The target is a prophage protein from Enterobacteriaceae.

Target sequence: MCNKTTPDAAEEAMQILIRALVDVTHMVEIMERKSQSEHEKRKLKTIKIIAKNSLIKVTDILNEDIKRIREKICDA

Starting binder sequence: SKIEELLEYLRRARNGDASLEDIKEFVRSLGIRDDRLVSQIAFAFLIQYQILARILGEEEARRIQEARLRELLA

Co-folded model of the target and the binder:
């Protein structure tokens, strides 16, 4: 009786998306450093902020999930 | 302290010197016995730290993670 869930699949999917955003952040940082256009640098900085803010929100969600699990254990 | 121990495991795991299983064992040492919850918590700790360290650097990541752990374990 093996009741499979999808935590490994969800964890794998999350890791793929996180790696993609980290890679986007890195690529944008390289492009920003090489650019000689202030207009282009502003666009690149905006993209970098969007990616970093999304990643920080992921850490907030993960921390809230831990808190919710802790509350279940403490109530038991 | 347990917080310092976990932070060191997280730093080592990021550098390839420790594994998710090391973090799971730490989570079990906190009295959590459900394997599914152990995995969820260990994964969340590891991924949080990896993200924070990449974006903000090791010093800031450690400070944020420590603060979150102190709130969690208080």
């Amino acid at each position: 009786m093996c009741n499979k869930t999808t935590p490994d699949a969800a964890e794998e999917a999350m890791q793929i998306l996180i790696r993609a955003l980290v890679d986007v952040t890195h690529m944008v940082e390289i492009m920003e450093r090489k650019s000689q256009s202030e207009h282009e640098k502003r666009k690149l900085k905006t993209i970098k902020i969007i990616a970093k803010n999304s990643l920080i929100k992921v850490t907030d969600i993960l921390n809230e999930d831990i808190k919710r699990i802790r509350e279940k254990i403490c109530d038991a | 302290s347990k917080i310092e121990e976990l932070l060191e495991y997280l730093r080592r795991a990021r550098n390839g010197d420790a594994s998710l299983e090391d973090i799971k064992e730490f989570v079990r040492s906190l009295g959590i016995r459900d394997d599914r919850l152990v995995s969820q918590i260990a994964f969340a700790f590891l991924i949080q730290y990896q993200i924070l360290a990449r974006i903000l650097g090791e010093e800031e990541a450690r400070r944020i993670q420590e603060a979150r752990l102190r709130e969690l374990l208080a």

All structures and outcomes here are computational predictions, judged at the binding interface, and none has been measured.

The first mutant has valine in place of the binder's Ile55 and phenylalanine in place of its Leu72. Ile55 lies against target Lys52 and Leu55, while Leu72 touches target Ile66, Lys67 and Arg70. Swapped into the starting design, the pair boosts predicted binding. Val55 keeps both neighbours and adds target Ile56, which binder Leu56 now also reaches. Phe72 retains Ile66 and Arg70, including a backbone hydrogen bond to the arginine. Either replacement may improve the fit, and both enter the baseline, the best design so far.

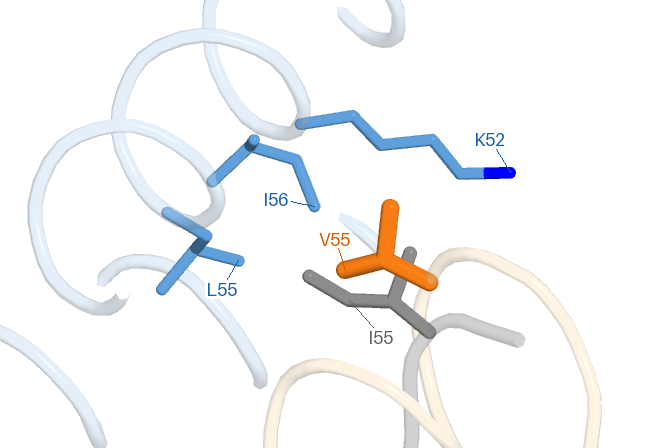
Valine in place of Ile55 beside target Lys52, Leu55 and Ile56, with the old side chain gray, the new one orange and target residues blue. These views use one predicted model apiece and draw its polar contacts as dashes; the text goes by what most predictions agree on, which may be fewer bonds.

Next come serine in place of Gln48 and leucine in place of Phe72. The glutamine rests on target Thr59, Leu62 and Asn63, and the ring on Ile66 and Arg70. Relative to the baseline, this mutant is predicted to bind far worse. No reliable bound arrangement emerges. Since the starting design accommodates Leu72, suspicion falls mainly on the shortened side chain at 48.

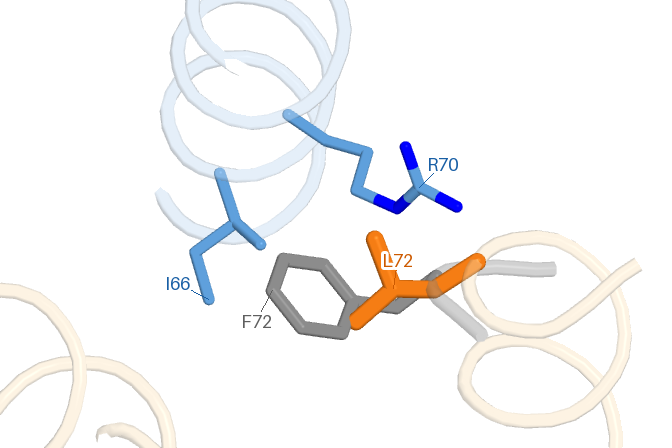
Leucine in place of Phe72, overlaid on the baseline's pose, with target Ile66 and Arg70.

Glycine in place of Gln48 is paired with serine in place of Glu71, which forms a salt bridge with target Lys67. The computed effect on binding is negative. Gly48 only grazes target Thr59 and Leu62, Ser71 hardly reaches Lys67, and binder Arg68 loses a hydrogen bond to the backbone of target Thr59. Lost packing and lost charge pairing could both contribute.

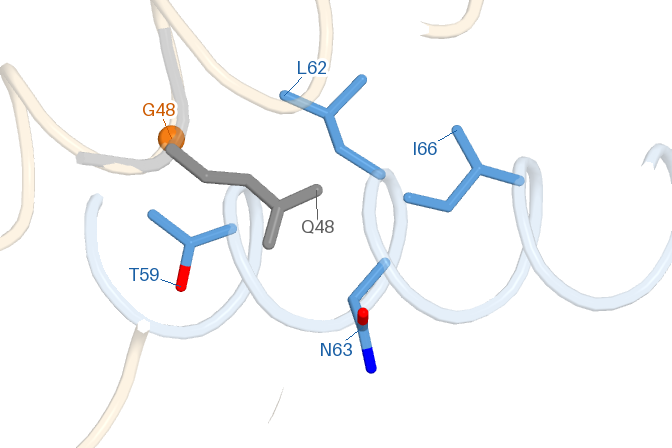
Glycine in place of Gln48, with target Thr59, Leu62, Asn63 and Ile66.

Phenylalanine in place of Arg54, in the binder's third helix, replaces a residue that touches target Val22 and pairs with Glu29. This mutant is expected to leave the binder better able to bind. The salt bridge is gone, but the ring meets target Val22, Thr25, His26 and Leu55. Covering this largely nonpolar patch is apparently worth more than the ion pair. Phe54 joins the baseline.

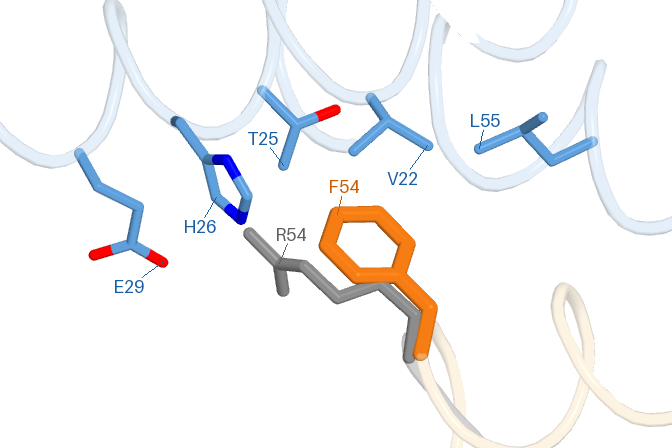
Phenylalanine in place of Arg54, with target Val22, Thr25, His26, Glu29 and Leu55.

With arginine in place of Gln40, the residue changed is one that leans on target Ile69. Predicted affinity holds steady. Arg40 keeps that contact and adds a salt bridge to target Asp65, whose benefit may be offset by the cost of stripping water from both charges. The baseline keeps Gln40.

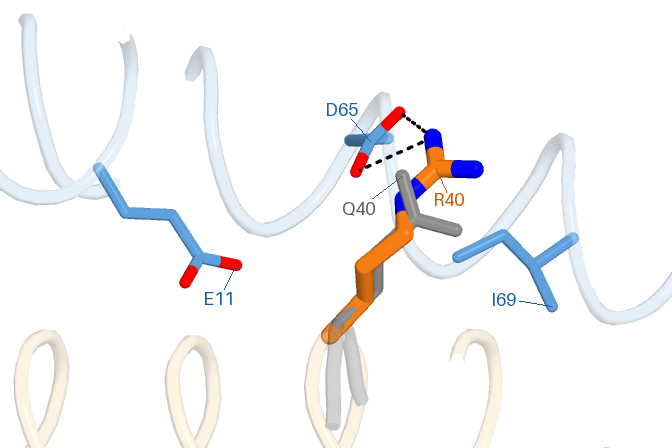
Arginine in place of Gln40, with target Glu11, Asp65 and Ile69.

Arginine in place of Gln40 is now combined with isoleucine in place of Val55, which sits among target Lys52, Leu55 and Ile56. Relative to the baseline, modelled binding deteriorates. Ile55 has the same neighbours, but binder Leu56 loses target Ile56. Because Arg40 alone is neutral, isoleucine is the likely cause, its extra carbon perhaps holding the helices slightly apart.

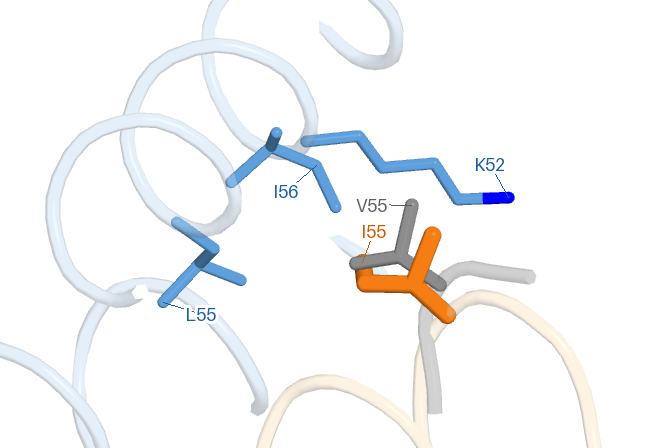
Isoleucine in place of Val55, with target Lys52, Leu55 and Ile56.

Tyrosine in place of Phe72 adds a hydroxyl to the ring that lies on target Ile66 and Arg70. Swapped into the baseline, it leaves predicted binding essentially unaltered. Tyr72 makes the same contacts, suggesting that the ring does the work and the hydroxyl is merely tolerated. Phe72 stays.

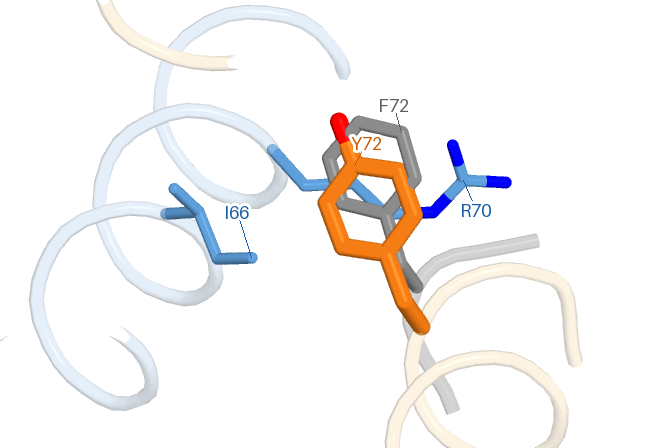
Tyrosine in place of Phe72, with target Ile66 and Arg70.

Another mutant carries alanine in place of Leu37, phenylalanine in place of Leu56 and isoleucine in place of Arg68. The leucines touch target Ile69 and Ile56, respectively. Arg68, in the fourth helix, hydrogen-bonds to the backbone of target Thr59, pairs with Asp60 and rests on Asn63. The prediction is that this mutant binds far worse than the baseline. Ala37 scarcely reaches Ile69, Phe56 still meets Ile56, and Ile68 retains only Asn63. Losing the arginine's polar bonds is a plausible cause, though the other replacements may share the blame.

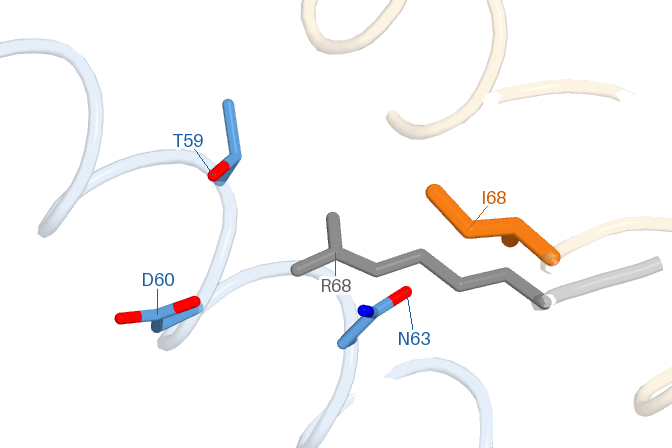
Isoleucine in place of Arg68, with target Thr59, Asp60 and Asn63.

Arginine in place of Gln40 returns, with asparagine in place of Ala44 and valine in place of Leu69. Gln40 touches target Ile69, Ala44 touches Leu62 and Ile66, and the binder's Leu69 has no consistent partner on the target. The computed effect on binding is positive. Arg40 again pairs with target Asp65, while Asn44 keeps alanine's neighbours and adds a hydrogen bond to the backbone of Leu62. Val69 makes no lasting contact, and binder Glu71 trades its salt bridge for a backbone hydrogen bond to target Arg70. Asn44's new bond is an appealing explanation, but it is not tested alone. All three replacements enter the baseline.

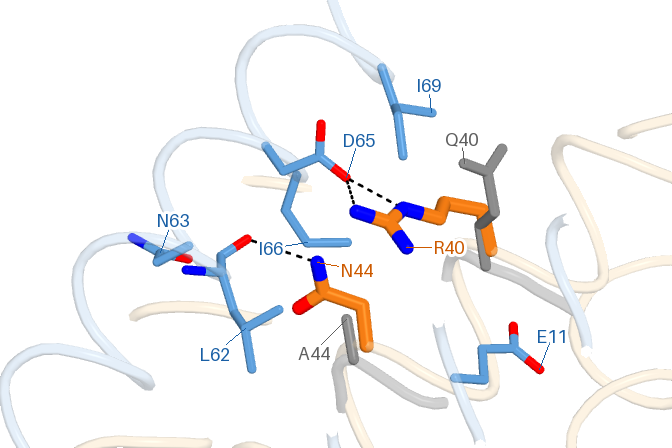
Asparagine in place of Ala44 and arginine in place of Gln40, with nearby target residues including Leu62, Asp65, Ile66 and Ile69.

The next replacements are glycine in place of Phe43, leucine in place of Phe45 and phenylalanine in place of Arg68. Phe43 covers target Glu11, Met14 and Gln15, Phe45 touches Ile66, and Arg68 bonds to Thr59 and Asp60. The binder is expected to be less able to bind. Gly43 only brushes Glu11, Leu45 keeps Ile66, and Phe68 lies against target Asn63, Ile66 and Lys67. That added packing seemingly cannot repay the loss of both the ring at 43 and the polar bonds at 68.

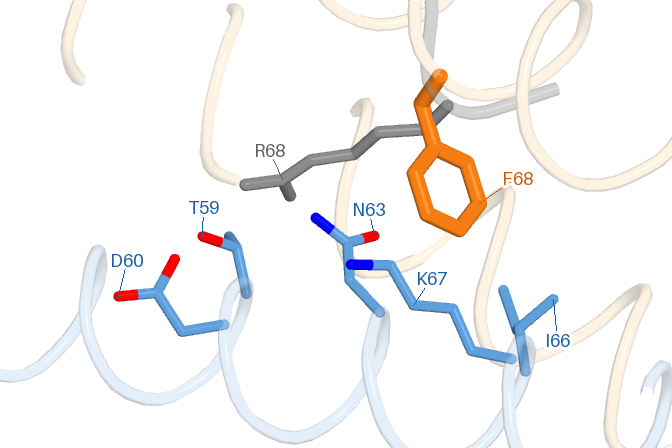
Phenylalanine in place of Arg68, with target Thr59, Asp60, Asn63, Ile66 and Lys67.

Proline in place of Leu52 changes a third-helix residue that rests on target Thr59. Predicted affinity drops sharply. Pro52 makes little contact, and binder Gln48, Val55 and Leu56 each lose packing against the target. Proline cannot donate a backbone hydrogen bond, so it probably distorts the helix that carries much of the interface.

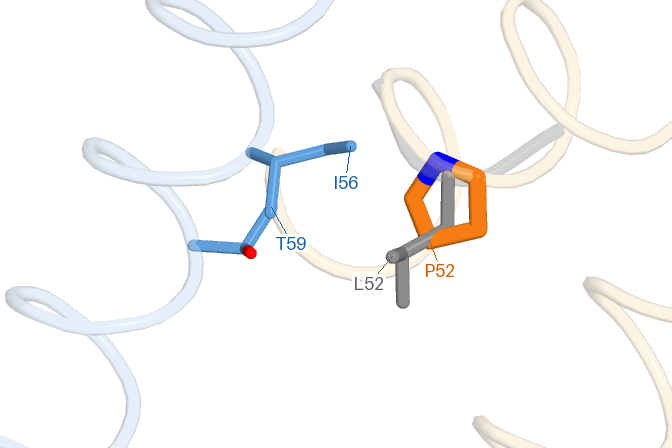
Proline in place of Leu52, with target Ile56 and Thr59.

Histidine in place of Arg68 alters only the residue bonded to target Thr59 and Asp60. Relative to the baseline, modelled binding declines. His68 touches just Asn63, and binder Gln48 loses its packing on target Thr59, Leu62 and Asn63. This single replacement suggests that arginine's reach and charge matter, and that it may also steady Gln48.

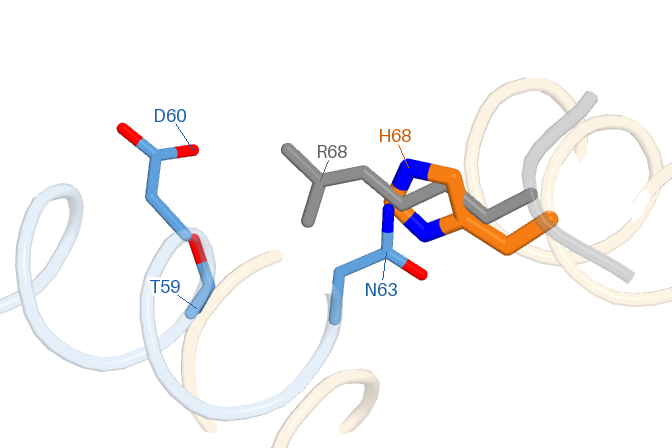
Histidine in place of Arg68, with target Thr59, Asp60 and Asn63.

Tyrosine in place of Phe43 comes with valine in place of Ala74. Phe43 lies on target Glu11, Met14 and Gln15, and the backbone of the terminal Ala74 hydrogen-bonds to Arg70. Swapped into the baseline, the pair makes no real difference to predicted binding. Tyr43 gives up Met14 but hydrogen-bonds to Gln15, perhaps an even trade, and Val74 preserves the backbone bond. Neither is kept.

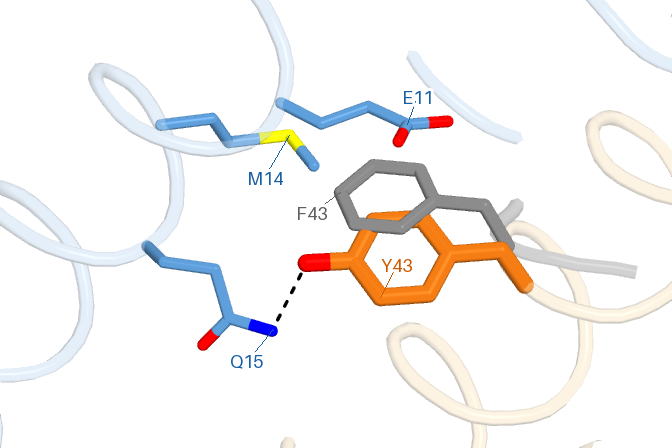
Tyrosine in place of Phe43, with target Glu11, Met14 and Gln15.

A further mutant has threonine in place of Asn44, methionine in place of Ile47 and lysine in place of Leu56. Asn44 bonds to the backbone of target Leu62, Ile47 touches that same leucine, and Leu56 meets target Ile56. This mutant is predicted to bind worse than the baseline. Thr44 still packs but lacks the hydrogen bond, Met47 makes only glancing contacts, and Lys56 brings a charge beside the nonpolar Ile56. Any of these could be costly.

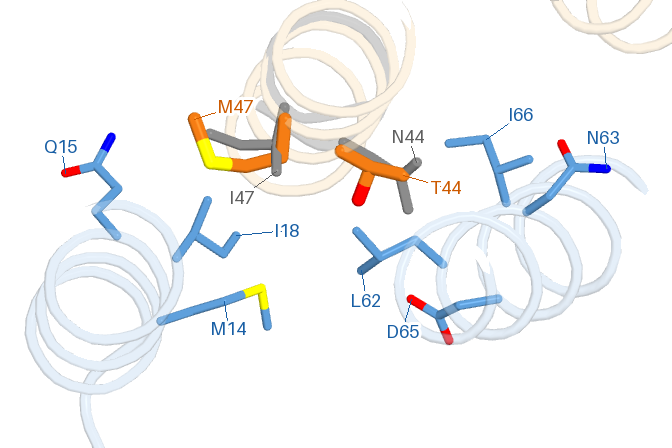
Threonine in place of Asn44 and methionine in place of Ile47, with nearby target residues including Gln15, Ile18, Leu62 and Ile66.

Lysine in place of Ile32 is joined by valine in place of Phe72 and aspartate in place of Ala74. Ile32 reaches from a loop to target Ile73, Phe72 covers Ile66 and Arg70, and Ala74 bonds to Arg70. The computed effect on binding is negative. Lys32 finds no stable partner, Val72 keeps only Ile66, and Asp74 hardly meets Arg70 despite their opposite charges. The binder's grip on this end of the target helix appears to loosen.

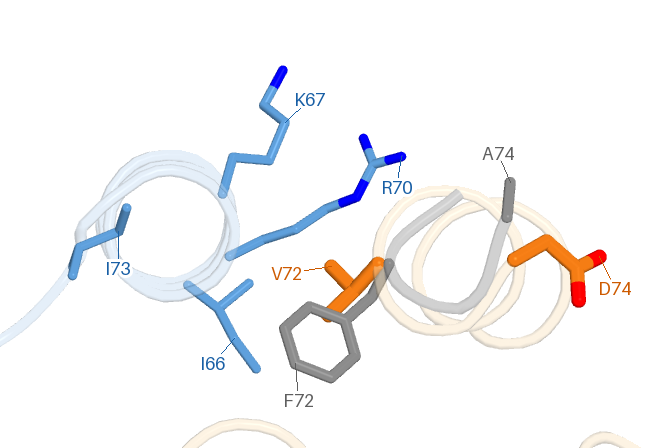
Valine in place of Phe72 and aspartate in place of Ala74, with target Ile66, Lys67, Arg70 and Ile73.

Alanine in place of Gln48 and isoleucine in place of Leu52 change two residues that touch target Thr59, the glutamine also reaching Leu62 and Asn63. The binder is expected to be less able to bind. Both new side chains make only faint contact, and binder Arg68 loses its bonds to target Asp60 and the Thr59 backbone. Every small residue tried at 48 accompanies a loss, which suggests that length matters there, although none is tested alone.

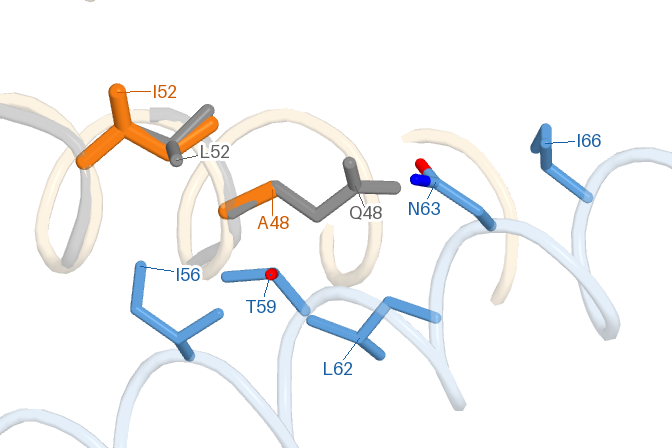
Alanine in place of Gln48 and isoleucine in place of Leu52, with target Ile56, Thr59, Leu62, Asn63 and Ile66.

Aspartate in place of Ser39 puts a charge at a third-helix position that has no regular contact with the target. Predicted affinity holds steady. Asp39 likewise finds no partner, which probably explains the indifference, and the baseline keeps serine.

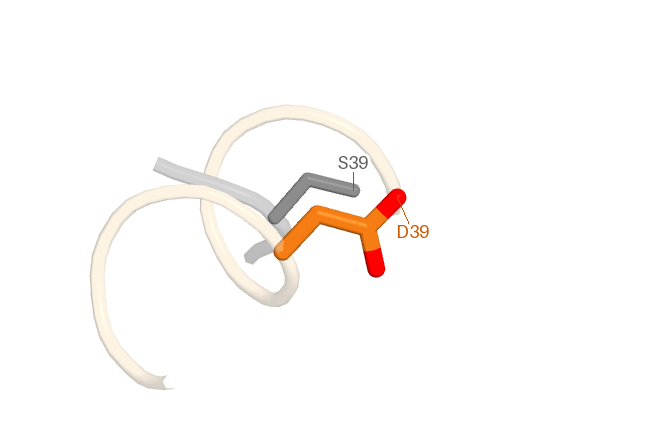
Aspartate in place of Ser39, with no target residue near enough to be drawn.

Phenylalanine in place of both Asn44 and Ile47 is combined with tyrosine in place of Arg68. The first two touch target Leu62, and the arginine bonds to Thr59 and Asp60. Relative to the baseline, modelled binding deteriorates greatly. Phe44 and Phe47 reach more target residues, and Tyr68 hydrogen-bonds to target Asn63, but the bonds to Leu62, Thr59 and Asp60 vanish. Binder Phe43, Phe45 and Gln48 also lose contacts, so the rings may be crowding the interface.

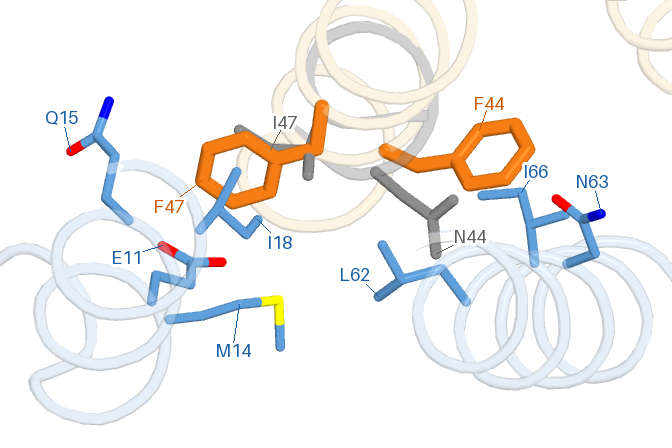
Phenylalanine in place of both Ile47 and Asn44, with nearby target residues including Met14, Gln15, Ile18, Leu62, Asn63 and Ile66.

The best design overall carries Arg40, Asn44, Phe54, Val55, Val69 and Phe72. It has a confidently modelled interface and is predicted to bind far better than the starting design.

Final binder sequence: SKIEELLEYLRRARNGDASLEDIKEFVRSLGIRDDRLVSRIAFNFLIQYQILAFVLGEEEARRIQEARVREFLA

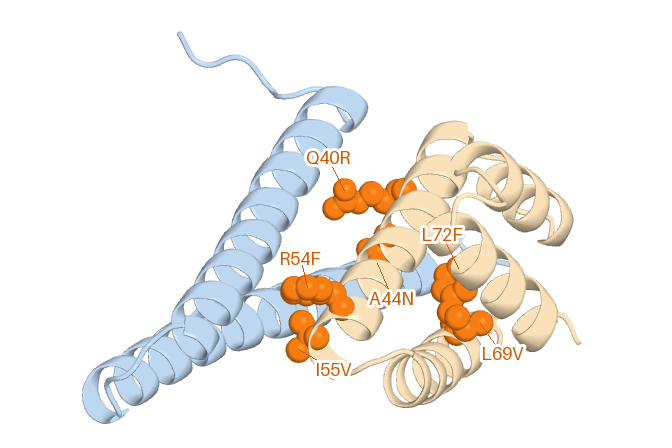
The whole final complex, with the target pale blue, the binder pale orange and the side chains that differ from the start as orange spheres.

For this target, the predictions favor an unbroken third helix that lays nonpolar side chains along the surface. Binder position 54 prefers phenylalanine to arginine over target Val22, Thr25, His26 and Leu55, and position 55 prefers the compact valine to isoleucine. Phenylalanine and tyrosine serve about equally at 43 and 72. Ile32, Ile41, Phe45, Ile47, Ile51, Leu52 and Leu56 supply further packing, though their individual worth is less certain.

Among the binder's polar residues, the clearest preference is for Arg68, which reaches target Thr59 and Asp60. The predictions also favor keeping the long Gln48 and, more tentatively, Asn44 with its bond to the backbone of target Leu62. Added charge at 39 or 40 brings no predicted gain alone. The changes to avoid are proline at 52, loss of Arg68 and, judging from combined replacements, small residues at 48 or bulky rings at both 44 and 47.